Designing a minibinder against RuvC

The target is the crossover junction endodeoxyribonuclease RuvC, from Bacteria candidate phyla.

Target sequence: MITLGIDPGTAQMGWGIVERKEVAGKKPKVLYVSHGMITTPSTDPLSKRLVVIRDGVADLVSANGVDEIVIERVVFNVNKKSAISVAQAYGVVMLLAGERDLPVYEYNALEAKLHLTGHGRAEKKDVQSSLKTLFKMEKHPTPVHAADALAIALCHIAKTSNLNS

Starting binder: MYEYEITFLVRSRGGSYTYEMSFPDPDADKDEVAAREKEKLLRIYKAARPDIEQEVELLSVKARPSSR

Predicted complex (target, then binder):
């Protein structure tokens, strides 16, 4: 099962792809596939930026045979600088998933950090260090948004895999 | 095995974006890996949007040996 994690944003959208392989009587094996980022220039009209975000995510889904999307939940907060544009990018991903009959699951950043690092207040570099160790990488994954996207995907797998199956 | 980091500039429908991707690959020839990934993007876009011309420009490719 191929899971695409998304850290939504119009300027920078992080993505991560992992594969879950079921193992009889054990927790599933999770394999790192890829990660990256889609970046749109702030000088382009929002409508054009949303189109190319849609195209980029559609490419990821097709190129990797994605079975499900896991996305970071959009939350209202006092740091509202880009909340509307983040929600618009989120909506574009949801629309694409609906068009492709892909299931979508949502988690907040605290859930992902707690699950991956064991700490509800984990720092960004704690997430990256945990991913490096888990996937046996030579260097921790960058950029931060892509690491967060990987973490969201892992959170979903952990919550849906029945840790004792 | 090599850890790859590739950045493309993609122009489509009057908009543009950079597309950063990281992945493992056994091929040491980074120019061939970058060309392969560029062709893959162009093929996927052409199939999905045959009426829209897309341009894909390689901005950078980096390959680092991996112990895997």
């Amino acid at each position: 099962m191929i899971t695409l994690g998304i850290d939504p944003g119009t300027a920078q959208m992080g993505w991560g792809i992992v594969e879950r392989k079921e193992v009889a009587g054990k927790k599933p094996k999770v394999l790192y596939v890829s990660h990256g980022m889609i970046t749109t220039p702030s000088t382009d009209p929002l409508s054009k930026r949303l189109v190319v975000i849609r195209d980029g995510v559609a490419d990821l889904v097709s190129a990797n045979g994605v079975d499900e999307i896991v996305i970071e939940r959009v939350v209202f907060n006092v740091n509202k600088k880009s909340a509307i544009s983040v929600a618009q990018a989120y909506g574009v991903v949801m629309l694409l998933a609906g068009e492709r009959d892909l299931p979508v699951y949502e988690y907040n950043a605290l859930e992902a950090k707690l699950h991956l690092t064991g700490h509800g207040r984990a720092e960004k570099k704690d997430v990256q260090s945990s991913l490096k160790t888990l996937f046996k990488m030579e260097k921790h994954p960058t950029p931060v948004h892509a690491a967060d996207a990987l973490a969201i995907a892992l959170c979903h797998i952990a919550k849906t895999s029945n840790l004792n199956s | 095995m090599y850890e790859y980091e590739i950045t493309f500039l993609v122009r489509s429908r009057g908009g543009s974006y950079t597309y950063e991707m990281s992945f493992p690959d056994p091929d040491a020839d980074k120019d061939e890996v970058a060309a392969r990934e560029k062709e893959k993007l162009l093929r996927i876009y052409k199939a999905a949007r045959p009426d829209i011309e897309q341009e894909v420009e390689l901005l950078s490719v980096k390959a680092r040996p991996s112990s895997r």

Every structure and binding change here is a computed prediction, not a measurement.

1. Q: What would you expect from K40L, in the binder's helix, where the lysine rests against target A63? A: Expect much weaker binding. The candidate has no reliable placement on the target. Leucine may lack the reach or charge this site needs, and the starting design remains the incumbent.

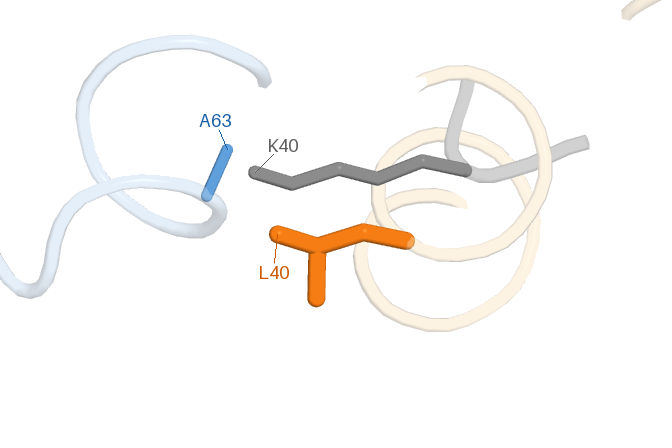
K40L near target A63, with the old side chain gray, the new one orange and target residues blue. Only one of the repeated predictions is pictured each time, with dashes for its possible hydrogen bonds; the text follows the consensus of the predictions, so the two can differ.

2. Q: Binder E20, on the second strand, shares a backbone hydrogen bond with target M37. Is it true that E20W would leave binding unaffected? A: No, predicted binding drops, and the docking becomes uncertain. A bulky ring may disturb the pairing of the two strands, or the acid itself may matter.

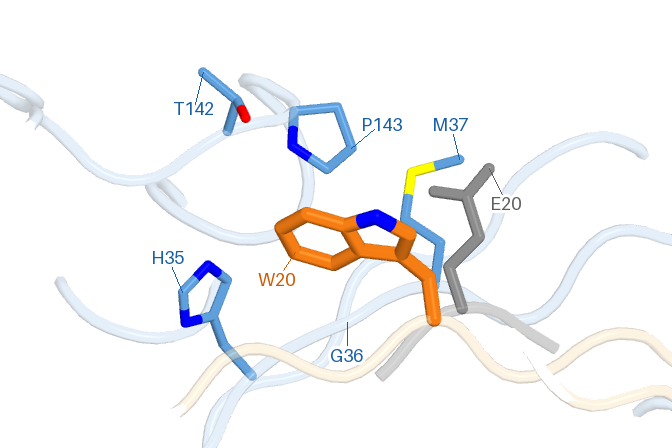
E20W beside target H35, G36, M37, T142 and P143.

3. Q: Binder P65, on the third strand, only grazes target E138. Does P65R bind more or less avidly than the incumbent? A: About equally, by prediction. The arginine finds no lasting partner, suggesting that this position adds little to the interface. Proline stays.

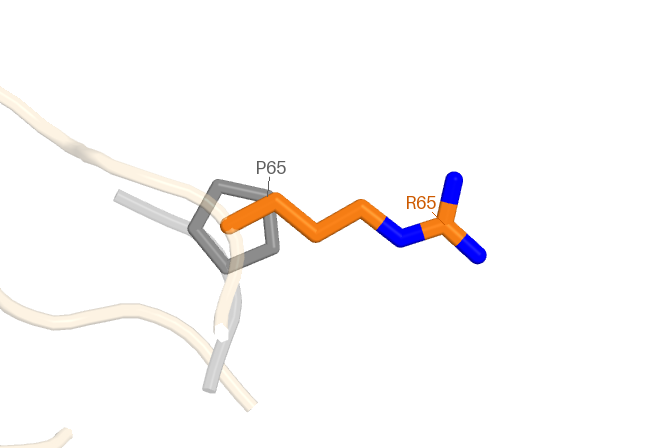
P65R, with no target residue near enough to draw.

4. Q: What should we expect from F23Y, which adds a hydroxyl to a second-strand ring lying against target S34? A: Expect far weaker binding, with no clear bound arrangement. The site may have no room for the hydroxyl, or no partner to replace the water it sheds.

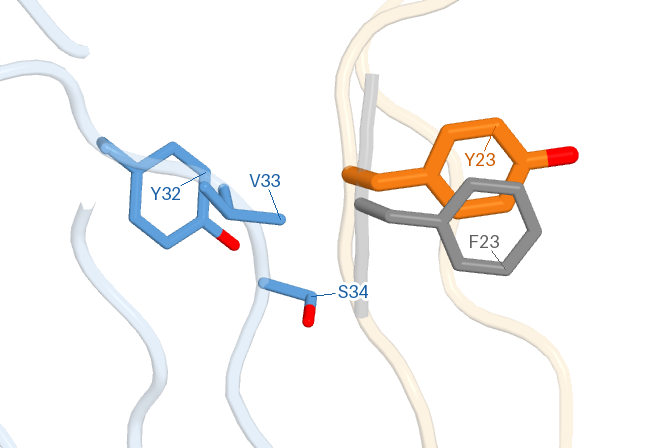
F23Y beside target Y32, V33 and S34.

5. Q: Binder R49, in the loop after the helix, forms a salt bridge with target D55. Would R49F leave binding unchanged? A: No, predicted binding rises sharply, and this candidate becomes the incumbent. Phenylalanine gives up the bridge and merely brushes target R54 and D55, so the contacts do not explain the gain. Removing a positive charge near target R54 may help.

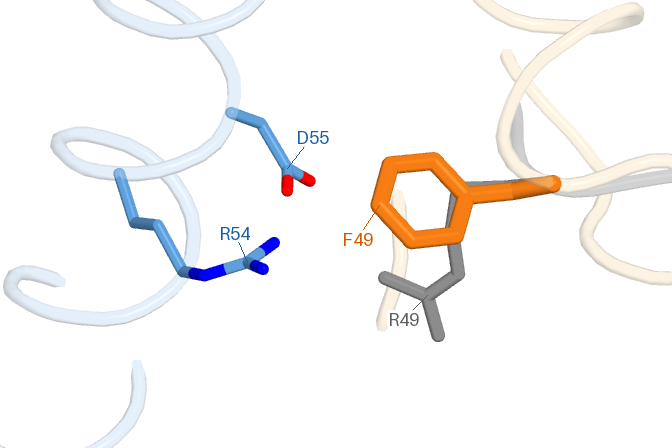
R49F beside target R54 and D55.

6. Q: Binder Y17, on the second strand, nestles against target I38, V52 and G56. Does Y17F bind more or less tightly? A: Much less tightly, the prediction says, and its placement is unreliable. Only the hydroxyl is removed, which suggests that this largely nonpolar patch also needs a polar tip on the ring.

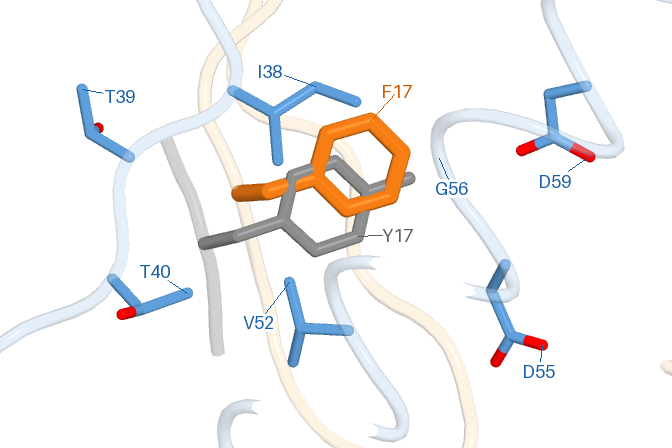
Y17F among target residues including I38, V52, G56 and D59.

7. Q: What would you expect from I44A, which trims a helix side chain touching target D59, S62 and A63? A: Expect roughly unchanged binding. Alanine still reaches S62 and A63, while target D59 gains hydrogen bonds from binder Y17 and Q54 and contact with binder Y45. These may offset the lost bulk. The incumbent keeps isoleucine.

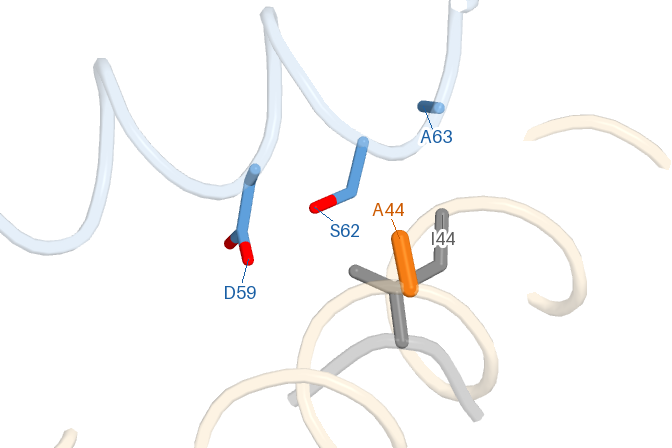
I44A beside target D59, S62 and A63.

8. Q: Binder L41, also in the helix, makes only glancing contact with target D59. Is it true that L41A would make no difference? A: No, modelled binding falls steeply, and no convincing complex forms. So faint a contact hardly explains this. Leucine may instead brace the helix within the binder's own fold.

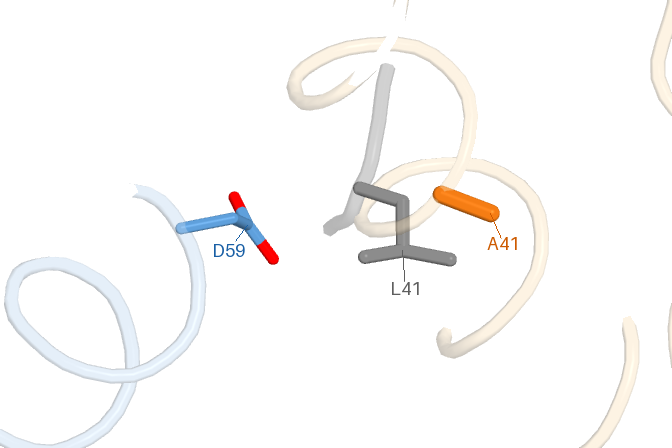
L41A near target D59.

9. Q: Binder S22, on the second strand, lies against target H35 and makes backbone hydrogen bonds with it and target Y32. Does S22L bind more or less avidly? A: Far less avidly, by prediction, with no settled position on the target. Leucine probably crowds a spot where a small residue lets the backbones meet.

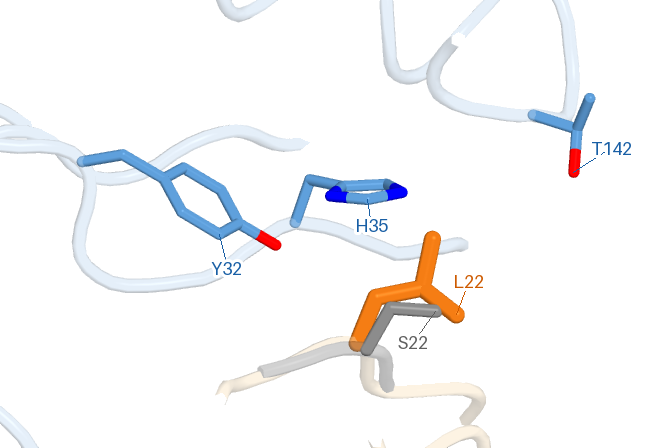
S22L laid onto the earlier design's pose, with target Y32, H35 and T142.

10. Q: In the incumbent, E20 both pairs with the backbone of target M37 and presses against that residue. What should E20P do? A: Expect much weaker binding. The docking is unresolved. Proline lacks a backbone amide hydrogen and fits strands poorly, so it plausibly breaks the pairing as well as removing the glutamate side chain.

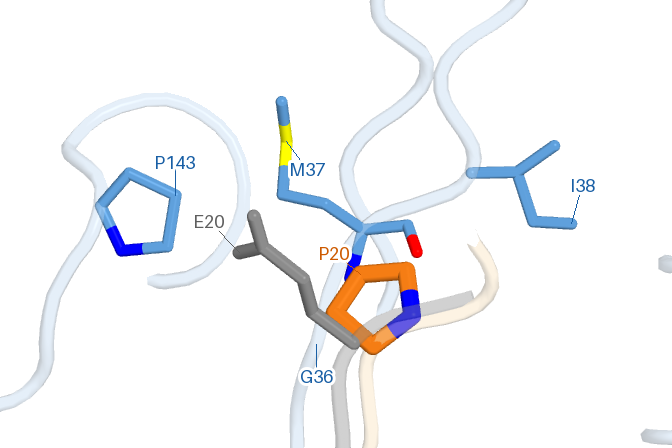
E20P laid onto the earlier design's pose, with target G36, M37, I38 and P143.

11. Q: Would E20K, reversing the charge at that same contact with target M37, leave binding unaffected? A: No, predicted binding drops heavily, again without a dependable complex. Lysine can make the same backbone bonds, so the three replacements together suggest that glutamate's own charge or shape matters.

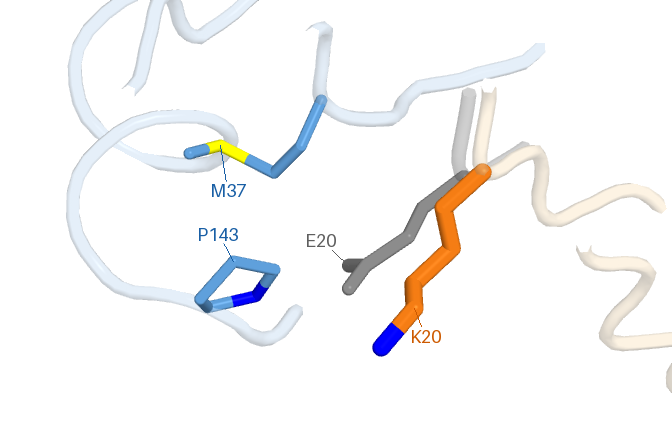
E20K beside target M37 and P143.

12. Q: Binder E3, on the first strand, touches target E138 and hydrogen bonds to its backbone. Does E3R bind more or less tightly? A: Far less tightly, as computed, and its position is uncertain. Although arginine complements the charge of E138, it cannot accept a hydrogen bond as glutamate does, which may be the cost.

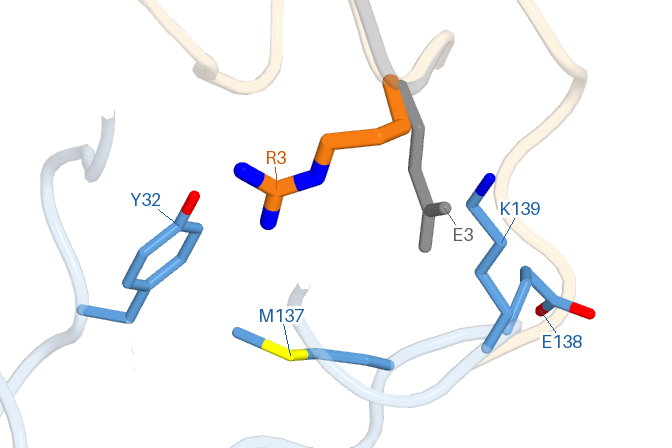
E3R laid onto the earlier design's pose, with target Y32, M137, E138 and K139.

13. Q: What would you expect from T18Q, where the binder's second strand pairs with the backbone of target T39? A: Expect a large loss of binding, with no trustworthy fit. Threonine branches close to the backbone and favors an extended strand, so flexible glutamine may hold the pairing less well.

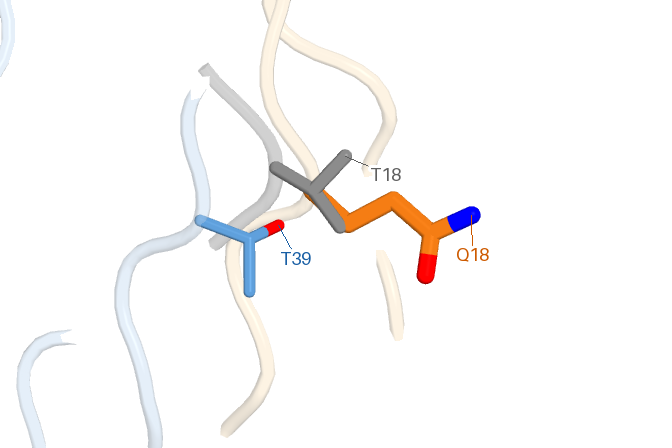
T18Q beside target T39.

14. Q: Binder S16, early in the second strand, skims target T40, P41, D44 and V52. Is binding indifferent to S16R? A: No, it is predicted to weaken greatly, and the candidate cannot be placed with confidence. Arginine may simply be too large here, even with an acidic neighbor available.

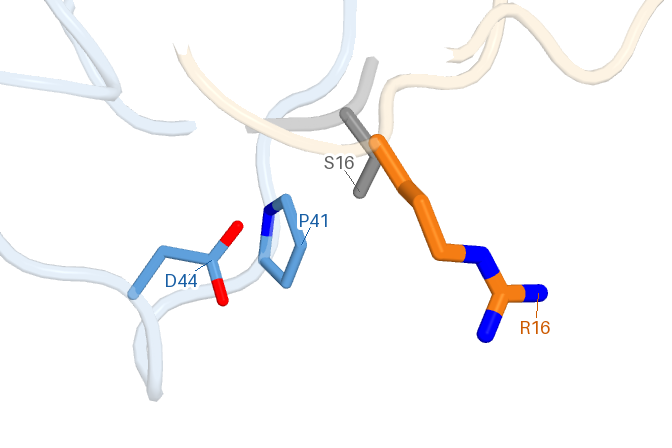
S16R beside target P41 and D44.

15. Q: Binder G14, in the loop before that strand, lightly touches target K48. Does G14R bind more or less avidly? A: More avidly, by prediction, and it joins R49F in the incumbent. Binder R14 leans on target V51 and forms a salt bridge with target D55, though it sits near the like charge of target R54. It takes over all three interactions from binder R13, while binder F49 settles against D55. Position 14 may offer a better approach to this patch.

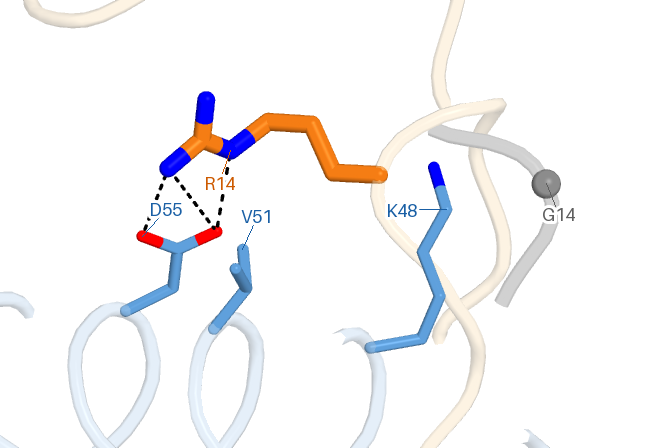
G14R with the old binder laid onto the new pose, beside target K48, V51 and D55.

16. Q: What should we expect from P24Y, at the far end of the second strand, where proline rests on target Y32? A: Expect stronger binding, so the mutation is carried forward. Tyrosine keeps that contact, and binder R68 now touches target Y32 and hydrogen bonds to the backbone of target F135. Binder E3 loses its hold on target E138. The broader ring and the newly engaged tail probably outweigh that loss.

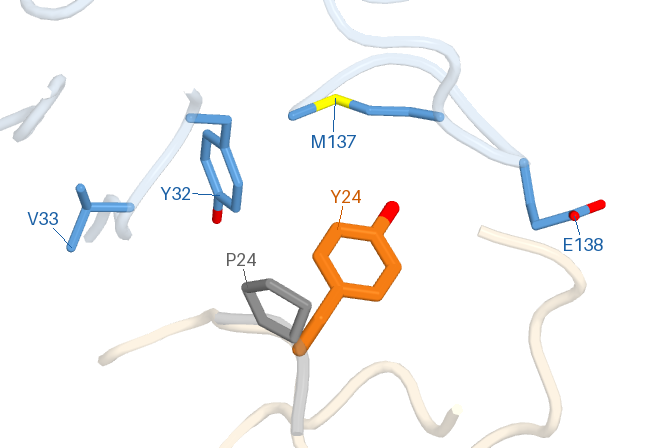
P24Y beside target Y32, V33, M137 and E138.

17. Q: Binder A48, at the end of the helix, has no persistent contact with the target. Is it true that A48W would change nothing? A: No, predicted binding drops. Tryptophan hydrogen bonds to target S62 and lies against target R100, while binder R14 and Y45 gain packing against target D55. These additions do not explain the decline, though fitting in the large ring may strain the complex.

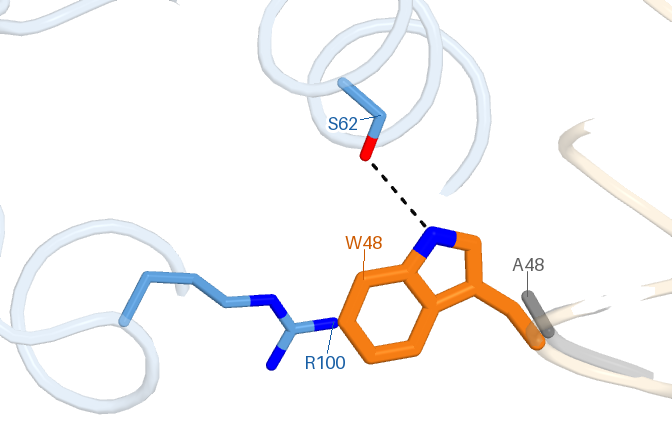
A48W beside target S62 and R100.

18. Q: Binder Y17 now hydrogen bonds to target D59 while covering target I38, V52 and G56. Does Y17H bind more or less tightly? A: Much less tightly, by prediction. Histidine keeps I38 and V52 but loses G56 and the bond to D59. Binder Y45 picks up packing and a hydrogen bond with D59, binder Y19 reaches I38, and binder I44 leaves target S62. Together with Y17F, this suggests that the site needs tyrosine's full length, hydroxyl included.

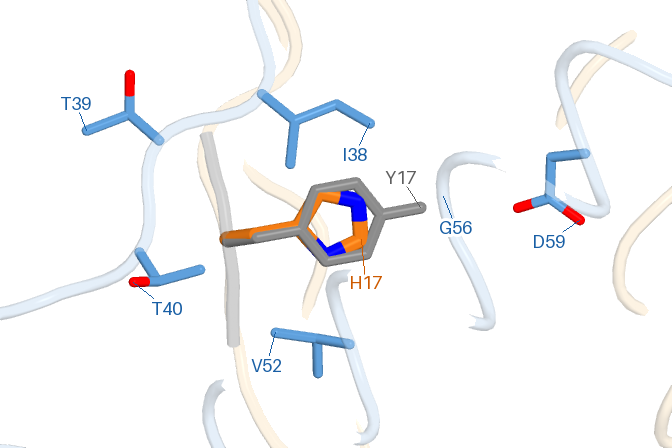
Y17H among target residues including I38, V52, G56 and D59.

The best design carries G14R, P24Y and R49F, and is predicted to bind far better than the start.

Final binder: MYEYEITFLVRSRRGSYTYEMSFYDPDADKDEVAAREKEKLLRIYKAAFPDIEQEVELLSVKARPSSR

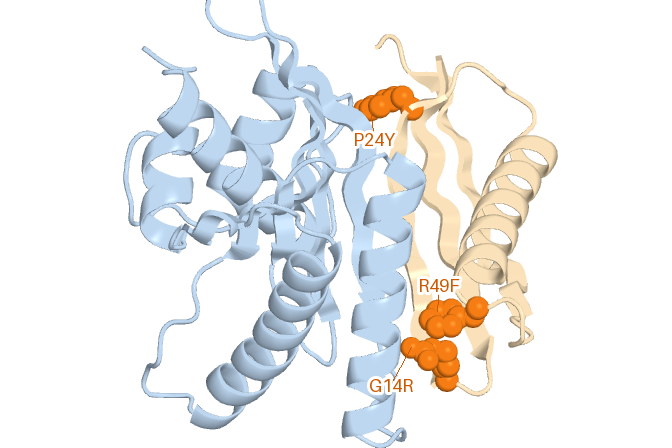
The final complex, with the target pale blue, the binder pale orange and side chains that differ from the start as orange spheres.

For this target, the predictions favor a binder strand whose T18, E20 and S22 pair with the backbones of target T39, M37 and H35. Side chains matter here too: a branched threonine at 18, glutamate at 20 and small serines at 16 and 22. Aromatic rings supply much of the packing. The favored choices are tyrosine at 17, spanning target I38, V52, G56 and D59, phenylalanine at 23 against target S34, and tyrosine at 24 against target Y32. Binder Y19 and M21 cover target W15, though neither is varied.

Around target V51 and D55, the predictions favor arginine at binder position 14 and phenylalanine at 49. They also favor keeping binder K40, L41 and E3, although E3 is tested only before it loses its contacts. Binder positions 44 and 65 each tolerate the one change tried. The changes to avoid are added bulk at 16, 22 or 48, tryptophan, proline or lysine at 20, a hydroxyl on the ring at 23, and a shorter aromatic at 17.